Client: My target is a DUF6916 domain-containing protein from Acidovorax, with this sequence: MSTTFEPVSAVVGSRFVAHTQHGPVELVLTEATERERGHLPEQFRTPFSLLFHGPDQPRLSQDTYTLDHSELGRVQWMLVPVMPDTRTPNVARYEALFG

The starting antibody Fv, numbered sequentially along each chain, is: VH: EVQLVQSGAEVKKPGSSVKVSCKASGGTFDFLGSNWVRQAPGQGLEWMGGIVPVLRTANYAQKFQGRVTITADESTSTAYMELSSLRSEDTAVYFCARPLGGRIFPFDIWGQGTMVTVSS VL: QSVLTQPPSASGTPGLRVTISCSGSSSDIGRLSINWYQHLPGTAPKLLIHSNNKRPSGVPDRFSGSKSGTSASLAISGLQSEDEADYYCAAADFSLFAYVFGGGTKLTVL

Predicted starting complex, target first:
Amino acid sequence: MSTTFEPVSAVVGSRFVAHTQHGPVELVLTEATERERGHLPEQFRTPFSLLFHGPDQPRLSQDTYTLDHSELGRVQWMLVPVMPDTRTPNVARYEALFG
Amino acid sequence: EVQLVQSGAEVKKPGSSVKVSCKASGGTFDFLGSNWVRQAPGQGLEWMGGIVPVLRTANYAQKFQGRVTITADESTSTAYMELSSLRSEDTAVYFCARPLGGRIFPFDIWGQGTMVTVSS
Amino acid sequence: QSVLTQPPSASGTPGLRVTISCSGSSSDIGRLSINWYQHLPGTAPKLLIHSNNKRPSGVPDRFSGSKSGTSASLAISGLQSEDEADYYCAAADFSLFAYVFGGGTKLTVL
């Protein structure tokens, strides 16, 4: 199933459970942002990104994770660790890119 | 159906502290998502802080930073809010509240409120 | 720094539609999740709208929320006498795990 922006944007602020070798890790979806299309042909969706916040431990490496969500069900998304926000340095942050 | 039941009304003197409890009943719930909101007489609703369940730590509104402590005891399904160095302007109804649906905000479930009166 | 401004009062006529506005102190409201509460004195607040425009289970569809640019609105259609209450907008900042209420609007049904 192709992931689209609207259903995911509707659940910003909610918890996801990532399944890892070390057990489940809770994440919060904190942002969903559409990006500029530029010159993308009309048949391609608008690119978007998701930002997740998670605990300082364990830290997740870049990988594709199975995530469970109460409304979206089970999804498989690649999470890329990004720099912490200086205002919350003990919060791990991850980005998922679509498009 | 989950209900939040708060401790009873309190009368306090300026300079003292108050600790309000909020117990969940009627379901199985993690209290790490508990938030506290107050309303002084003639005033609006004011968020004081809450526990961020993903981080298992509390975050506070700047106005209350340094005077408020929010904690939870998972074994008793009870959250607590302690406000120190009380002043007369802290006279208010204090609510515990929490979200549903896996969200961290806003608040679907509310306690009944606890009146705290600060007077000499 | 998020400060939400609401008119202190509003009025509406039974059966008609009323709107209550909520604006931020800056243009930041577009990045925030806007929520609405109904509050009857002597009771706990009731959530009417979450995620800008979503209704929790049990909230009638005559309550609707919207967000555009730097402002948000609560609309109540088919206004009823029991809708007389205080109404609060609120904003969630999920990146900072912070929350703020607007000053509230007292709605009178004439």

Where does it sit?

Consultant: Across strands and nearby loops of the target. In CDR-H3, heavy-chain G102 and I104 form backbone hydrogen bonds with target R15 and G13. CDR-H2 covers target E26, V28 and V91, while CDR-L3 meets V12, G13, T30, E31, H53 and R87. Every structure and effect described here comes from computational prediction, not measurement.

Client: What happens with heavy-chain P53F and G102L?

Consultant: Predicted binding is essentially unchanged, so the starting design remains the current lead. Heavy-chain L102 keeps the backbone bond to target R15 and adds packing there, but F53 finds no lasting partner. Gains elsewhere may be offset by losses, including the hydrogen bond from light-chain S95 to target E31.

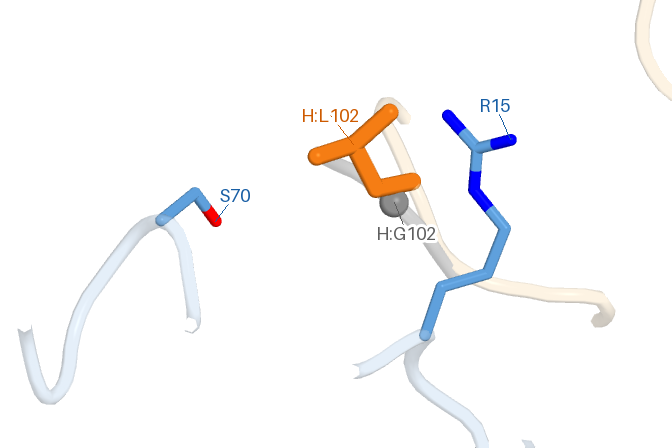
Heavy-chain G102L is shown near target R15 and S70, with the old side chain gray, the new one orange and target residues blue. Here and below, any dashes link polar atoms that lie close in one sampled model; only those that persist from model to model count as bonds in the text.

Client: What about heavy-chain G101S with light-chain K54R?

Consultant: Predicted binding is improved, making this the current lead. In CDR-L2, light-chain K54 has no stable contact, whereas R54 forms a salt bridge with target E71, plausibly through arginine's longer reach. Heavy-chain R103 also gains contacts with target E71 and S14. Heavy-chain S101 holds no contact, but could influence the loop, so the credit stays with the pair.

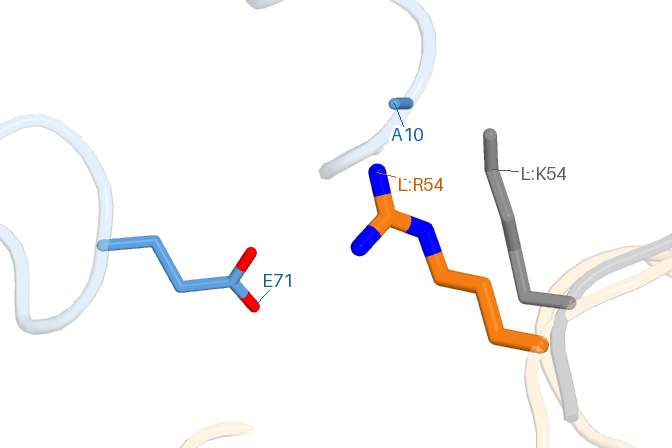
Light-chain K54R appears with target A10 and E71.

Client: And heavy-chain R103F alone?

Consultant: Predicted affinity rises, and this variant becomes the current lead. The arginine's salt bridge to target E71 gives way to a ring lying against V11, G13 and S14. Light-chain R54 still pairs with target E71 and adds a hydrogen bond to the A10 backbone. With that charge already partnered, covering the small, uncharged residues seems more valuable.

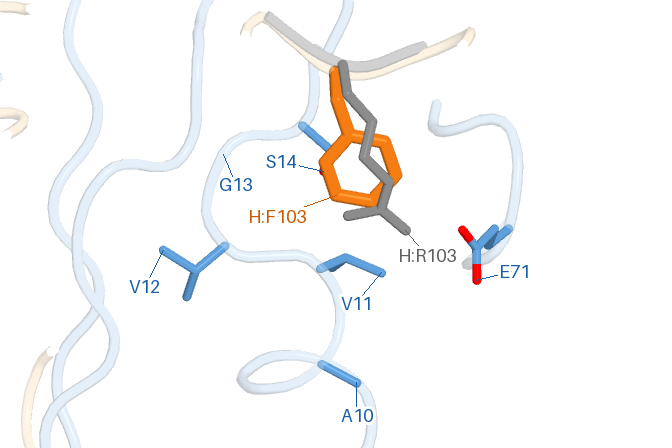
Heavy-chain R103F is drawn with target A10 through S14 and E71.

Client: How do heavy-chain G102V and light-chain F94L fare?

Consultant: Predicted affinity falls sharply. Heavy-chain V102 keeps the backbone bond to target R15, and light-chain L94 still touches G13 and T30. However, the antibody shifts, and light-chain R54 loses both target A10 and E71. A branched valine may strain CDR-H3, though either substitution could be responsible.

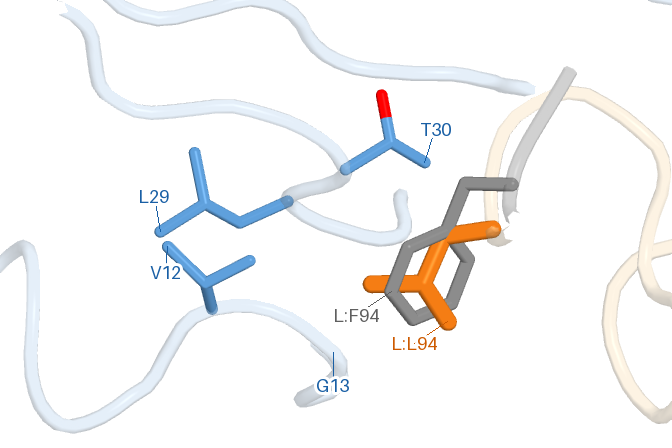
Light-chain F94L is shown beside target V12, G13, L29 and T30.

Client: Suppose light-chain F94V is combined with light-chain F97P?

Consultant: That is expected to hurt badly. Light-chain V94 still meets target G13 and T30, adding V12, but P97 gives up the phenylalanine's packing against V28 and H53. Light-chain L96 also leaves target R87. Removing two rings and introducing proline may disturb CDR-L3 as a whole.

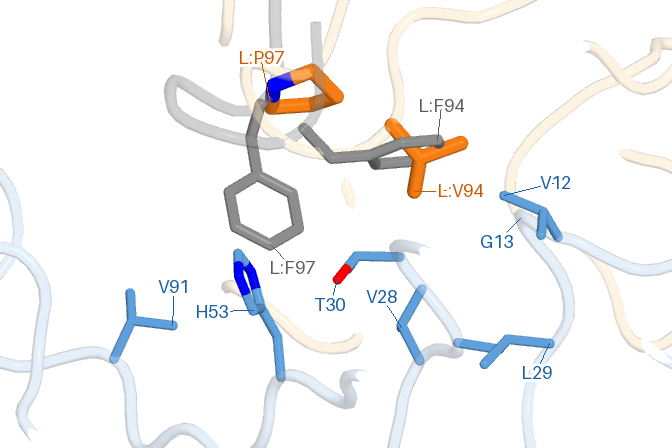
Light-chain F94V and F97P appear with target V12, G13, V28, T30 and H53, among others.

Client: What do heavy-chain I104Y and light-chain F94Q do?

Consultant: Predicted binding is reduced. Heavy-chain Y104 retains target G13 and V28, trading packing against R15 for a hydrogen bond to E26. Light-chain Q94 keeps the old contacts and adds target V12. These contacts hardly explain the decline, though both positions become more polar beside valines.

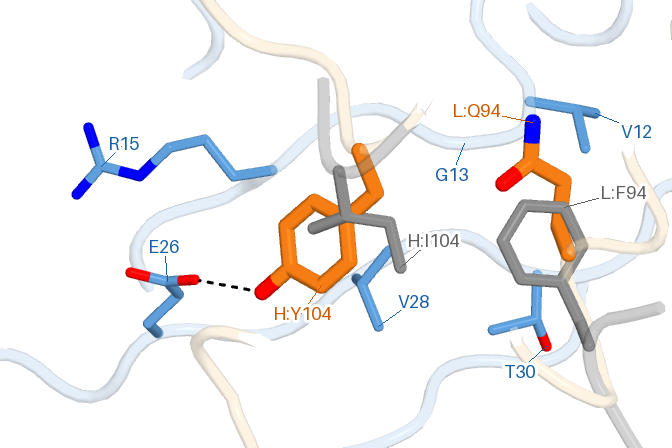
Heavy-chain I104Y and light-chain F94Q are drawn with target V12, G13, R15, E26, V28 and T30.

Client: What about heavy-chain T57I, G102D and F105L with light-chain F94Y?

Consultant: The combination is expected to help and becomes the current lead. Heavy-chain D102 keeps glycine's backbone bond while adding a salt bridge to target R15 and a hydrogen bond to S70. Light-chain Y94 extends its packing to target V12. Heavy-chain I57 only grazes target V91, and L105 has no persistent contact. Elsewhere, heavy-chain L32 gains target R15, and L55 gains V28 and H53. Charge pairing is an appealing explanation, but no substitution is isolated.

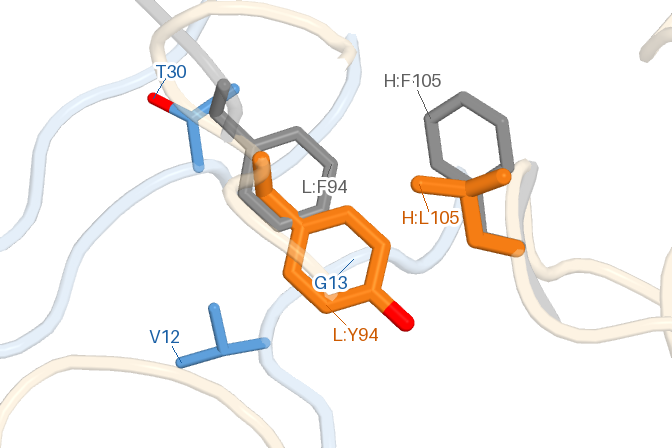
Light-chain F94Y and heavy-chain F105L are shown with target V12, G13 and T30.

Client: How about heavy-chain L32F and light-chain Y94W?

Consultant: Predicted binding is greatly reduced. In CDR-H1, heavy-chain F32 only brushes target R15, where leucine packs, although neighboring F31 picks up that contact. Light-chain W94 touches the same residues as tyrosine. The larger rings may fit poorly, but the contacts leave the size of the drop unexplained.

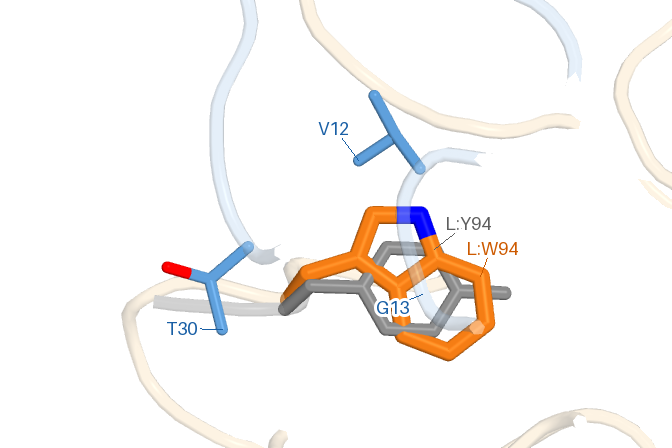
Light-chain Y94W appears beside target V12, G13 and T30.

Client: And light-chain Y94W with heavy-chain I104G?

Consultant: Predicted affinity falls steeply. Heavy-chain G104 preserves the backbone bond to target G13 but has no side chain to cover V28. Light-chain W94 exchanges target V12 for V28. Both tryptophan variants do poorly, which casts suspicion on it, though each carries another substitution.

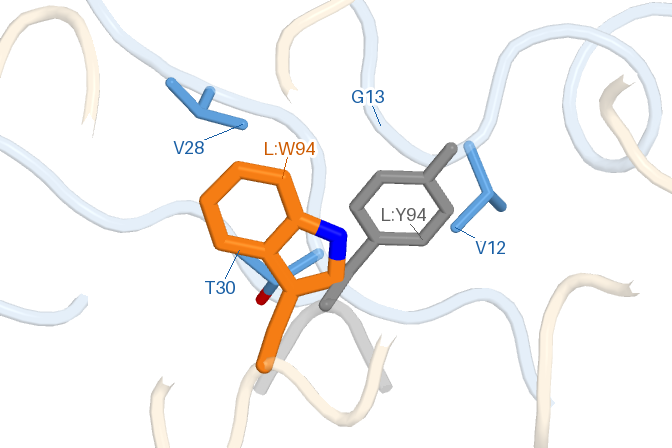
Light-chain Y94W is drawn with target V12, G13, V28 and T30.

Client: What comes of heavy-chain L55E and light-chain S51V?

Consultant: They are expected to hurt considerably. Heavy-chain L55 rests against target V28, H53, G54 and P55, whereas E55 reaches only V91. That largely nonpolar patch probably suits a charge poorly. Light-chain V51 packs more closely against target A10 than serine does, while target R15 swaps its salt bridge from heavy-chain D102 to D30.

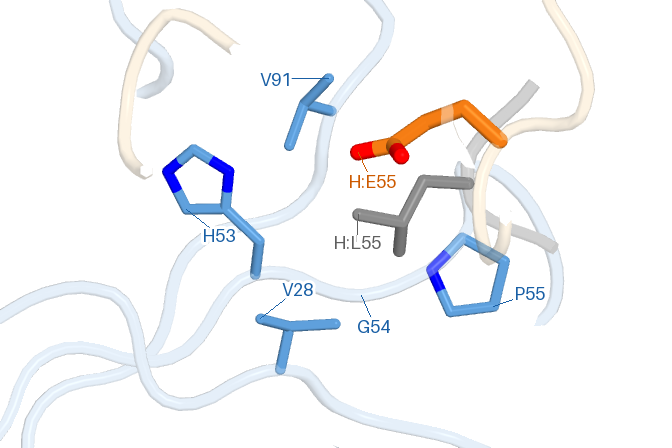
Heavy-chain L55E is shown with target V28, H53, G54, P55 and V91.

Client: Consider heavy-chain L32I, L55P and I104V with light-chain Y94V.

Consultant: Predicted binding is reduced. Heavy-chain I32 loses target R15, P55 leaves leucine's patch for V91, and V104 retains G13 and V28. Light-chain V94 loses target V12, and the heavy-chain D102 salt bridge disappears. All four side chains remain nonpolar, suggesting that shape and reach matter too.

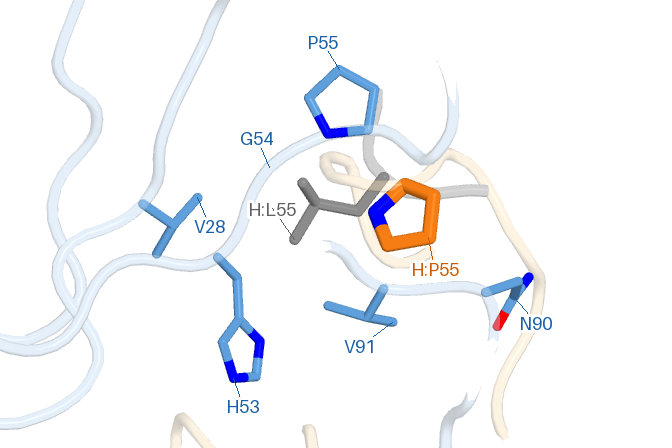
Heavy-chain L55P appears with target V28, H53, G54, P55, N90 and V91.

Client: What if heavy-chain D102G and F103R join light-chain R54K and Y94F?

Consultant: Predicted affinity drops a long way with these starting residues restored. Heavy-chain G102 keeps only its backbone bond, R103 merely skims target G13 and S14, and light-chain K54 loses A10 and E71. Light-chain F94 matches tyrosine's contacts, so the other three are likelier causes.

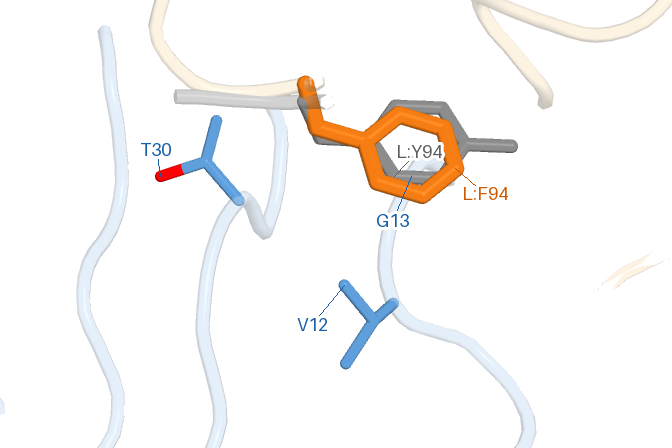
Light-chain Y94F is drawn beside target V12, G13 and T30.

Client: How do heavy-chain F31W and light-chain S95N compare?

Consultant: Predicted binding is about the same, and the current lead stays. Neither ring at heavy-chain 31 holds a target contact. Light-chain N95 keeps serine's hydrogen bond to target E31 and adds one to T30, so either small polar residue seems acceptable.

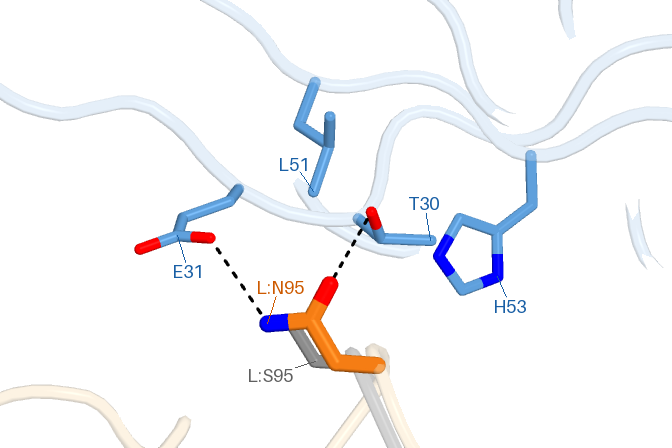
Light-chain S95N is shown with target T30, E31, L51 and H53.

Client: What about heavy-chain F31K, V54W, F103L and I104Q?

Consultant: Together they are expected to hurt substantially. Heavy-chain K31 gains a salt bridge to target E26, and W54 spreads from E26 to R15 and V28. However, heavy-chain L103 loses target V11 and V12, Q104 puts a polar group against V28, and L55 loses V28 and H53. Weaker nonpolar packing may outweigh the gains.

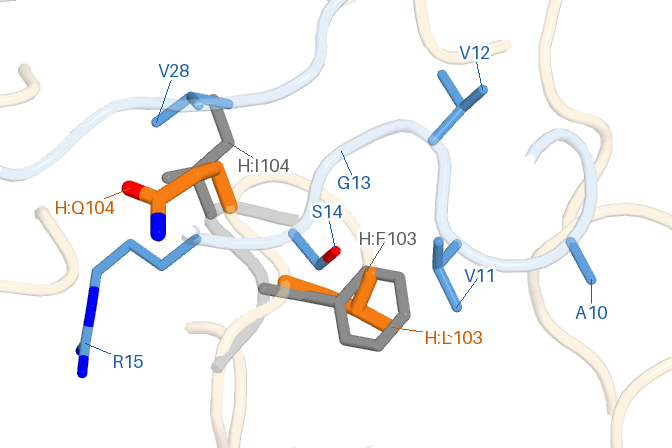
Heavy-chain F103L and I104Q appear with target A10 through R15 and V28.

Client: And heavy-chain F103S by itself?

Consultant: Predicted binding is sharply reduced. Serine hydrogen bonds to the target G13 backbone but surrenders the ring's packing from V11 through S14. Heavy-chain D102 also loses its salt bridge to target R15, suggesting that the ring helps position its neighbors.

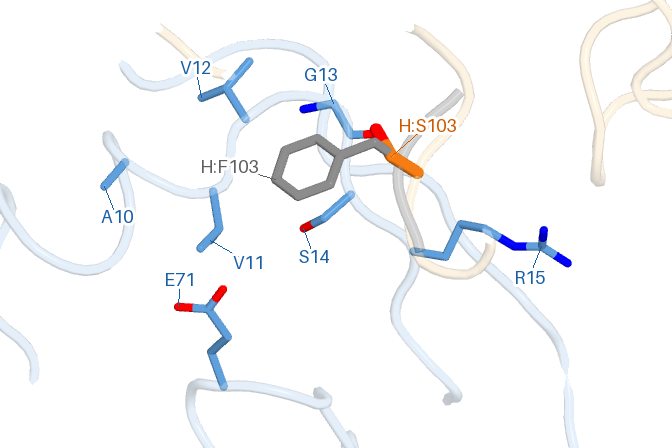
Heavy-chain F103S is drawn with target A10 through R15 and E71.

Client: Which design comes out best overall?

Consultant: The one carrying heavy-chain T57I, G101S, G102D, R103F and F105L with light-chain K54R and F94Y. Its predicted binding is greatly improved over the start, and its interface is modelled with confidence. Its sequence is: VH: EVQLVQSGAEVKKPGSSVKVSCKASGGTFDFLGSNWVRQAPGQGLEWMGGIVPVLRIANYAQKFQGRVTITADESTSTAYMELSSLRSEDTAVYFCARPLSDFILPFDIWGQGTMVTVSS VL: QSVLTQPPSASGTPGLRVTISCSGSSSDIGRLSINWYQHLPGTAPKLLIHSNNRRPSGVPDRFSGSKSGTSASLAISGLQSEDEADYYCAAADYSLFAYVFGGGTKLTVL

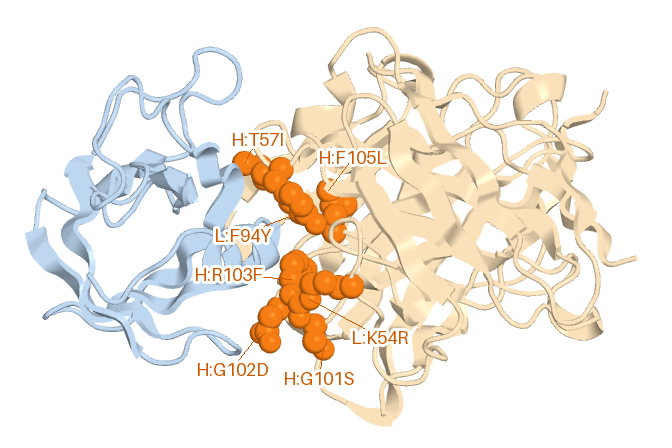
The final complex shows the target in pale blue and the binder in pale orange, with side chains that differ from the start as orange spheres.

Client: So what does this target want?

Consultant: The predictions most clearly favor phenylalanine at heavy-chain 103, covering target V11 through S14, flanked by backbone bonds from heavy-chain 102 and 104 to target R15 and G13. Evidence from combined substitutions favors aspartate at heavy-chain 102 for target R15 and S70, and arginine at light-chain 54 for target E71 and A10.

Around that core, they favor leucines at heavy-chain 32 and 55, against target R15 and the V28–H53 patch respectively, and isoleucine at heavy-chain 104 against target V28. Light-chain 94 appears to suit tyrosine or phenylalanine, and light-chain 95 a small hydrogen-bonding partner for target E31.

They argue against serine or arginine at heavy-chain 103 and, less certainly, against glutamate or proline at heavy-chain 55, glycine or polar residues at heavy-chain 104, tryptophan at light-chain 94 and proline at light-chain 97. Avoid trading nonpolar packing for an isolated polar contact.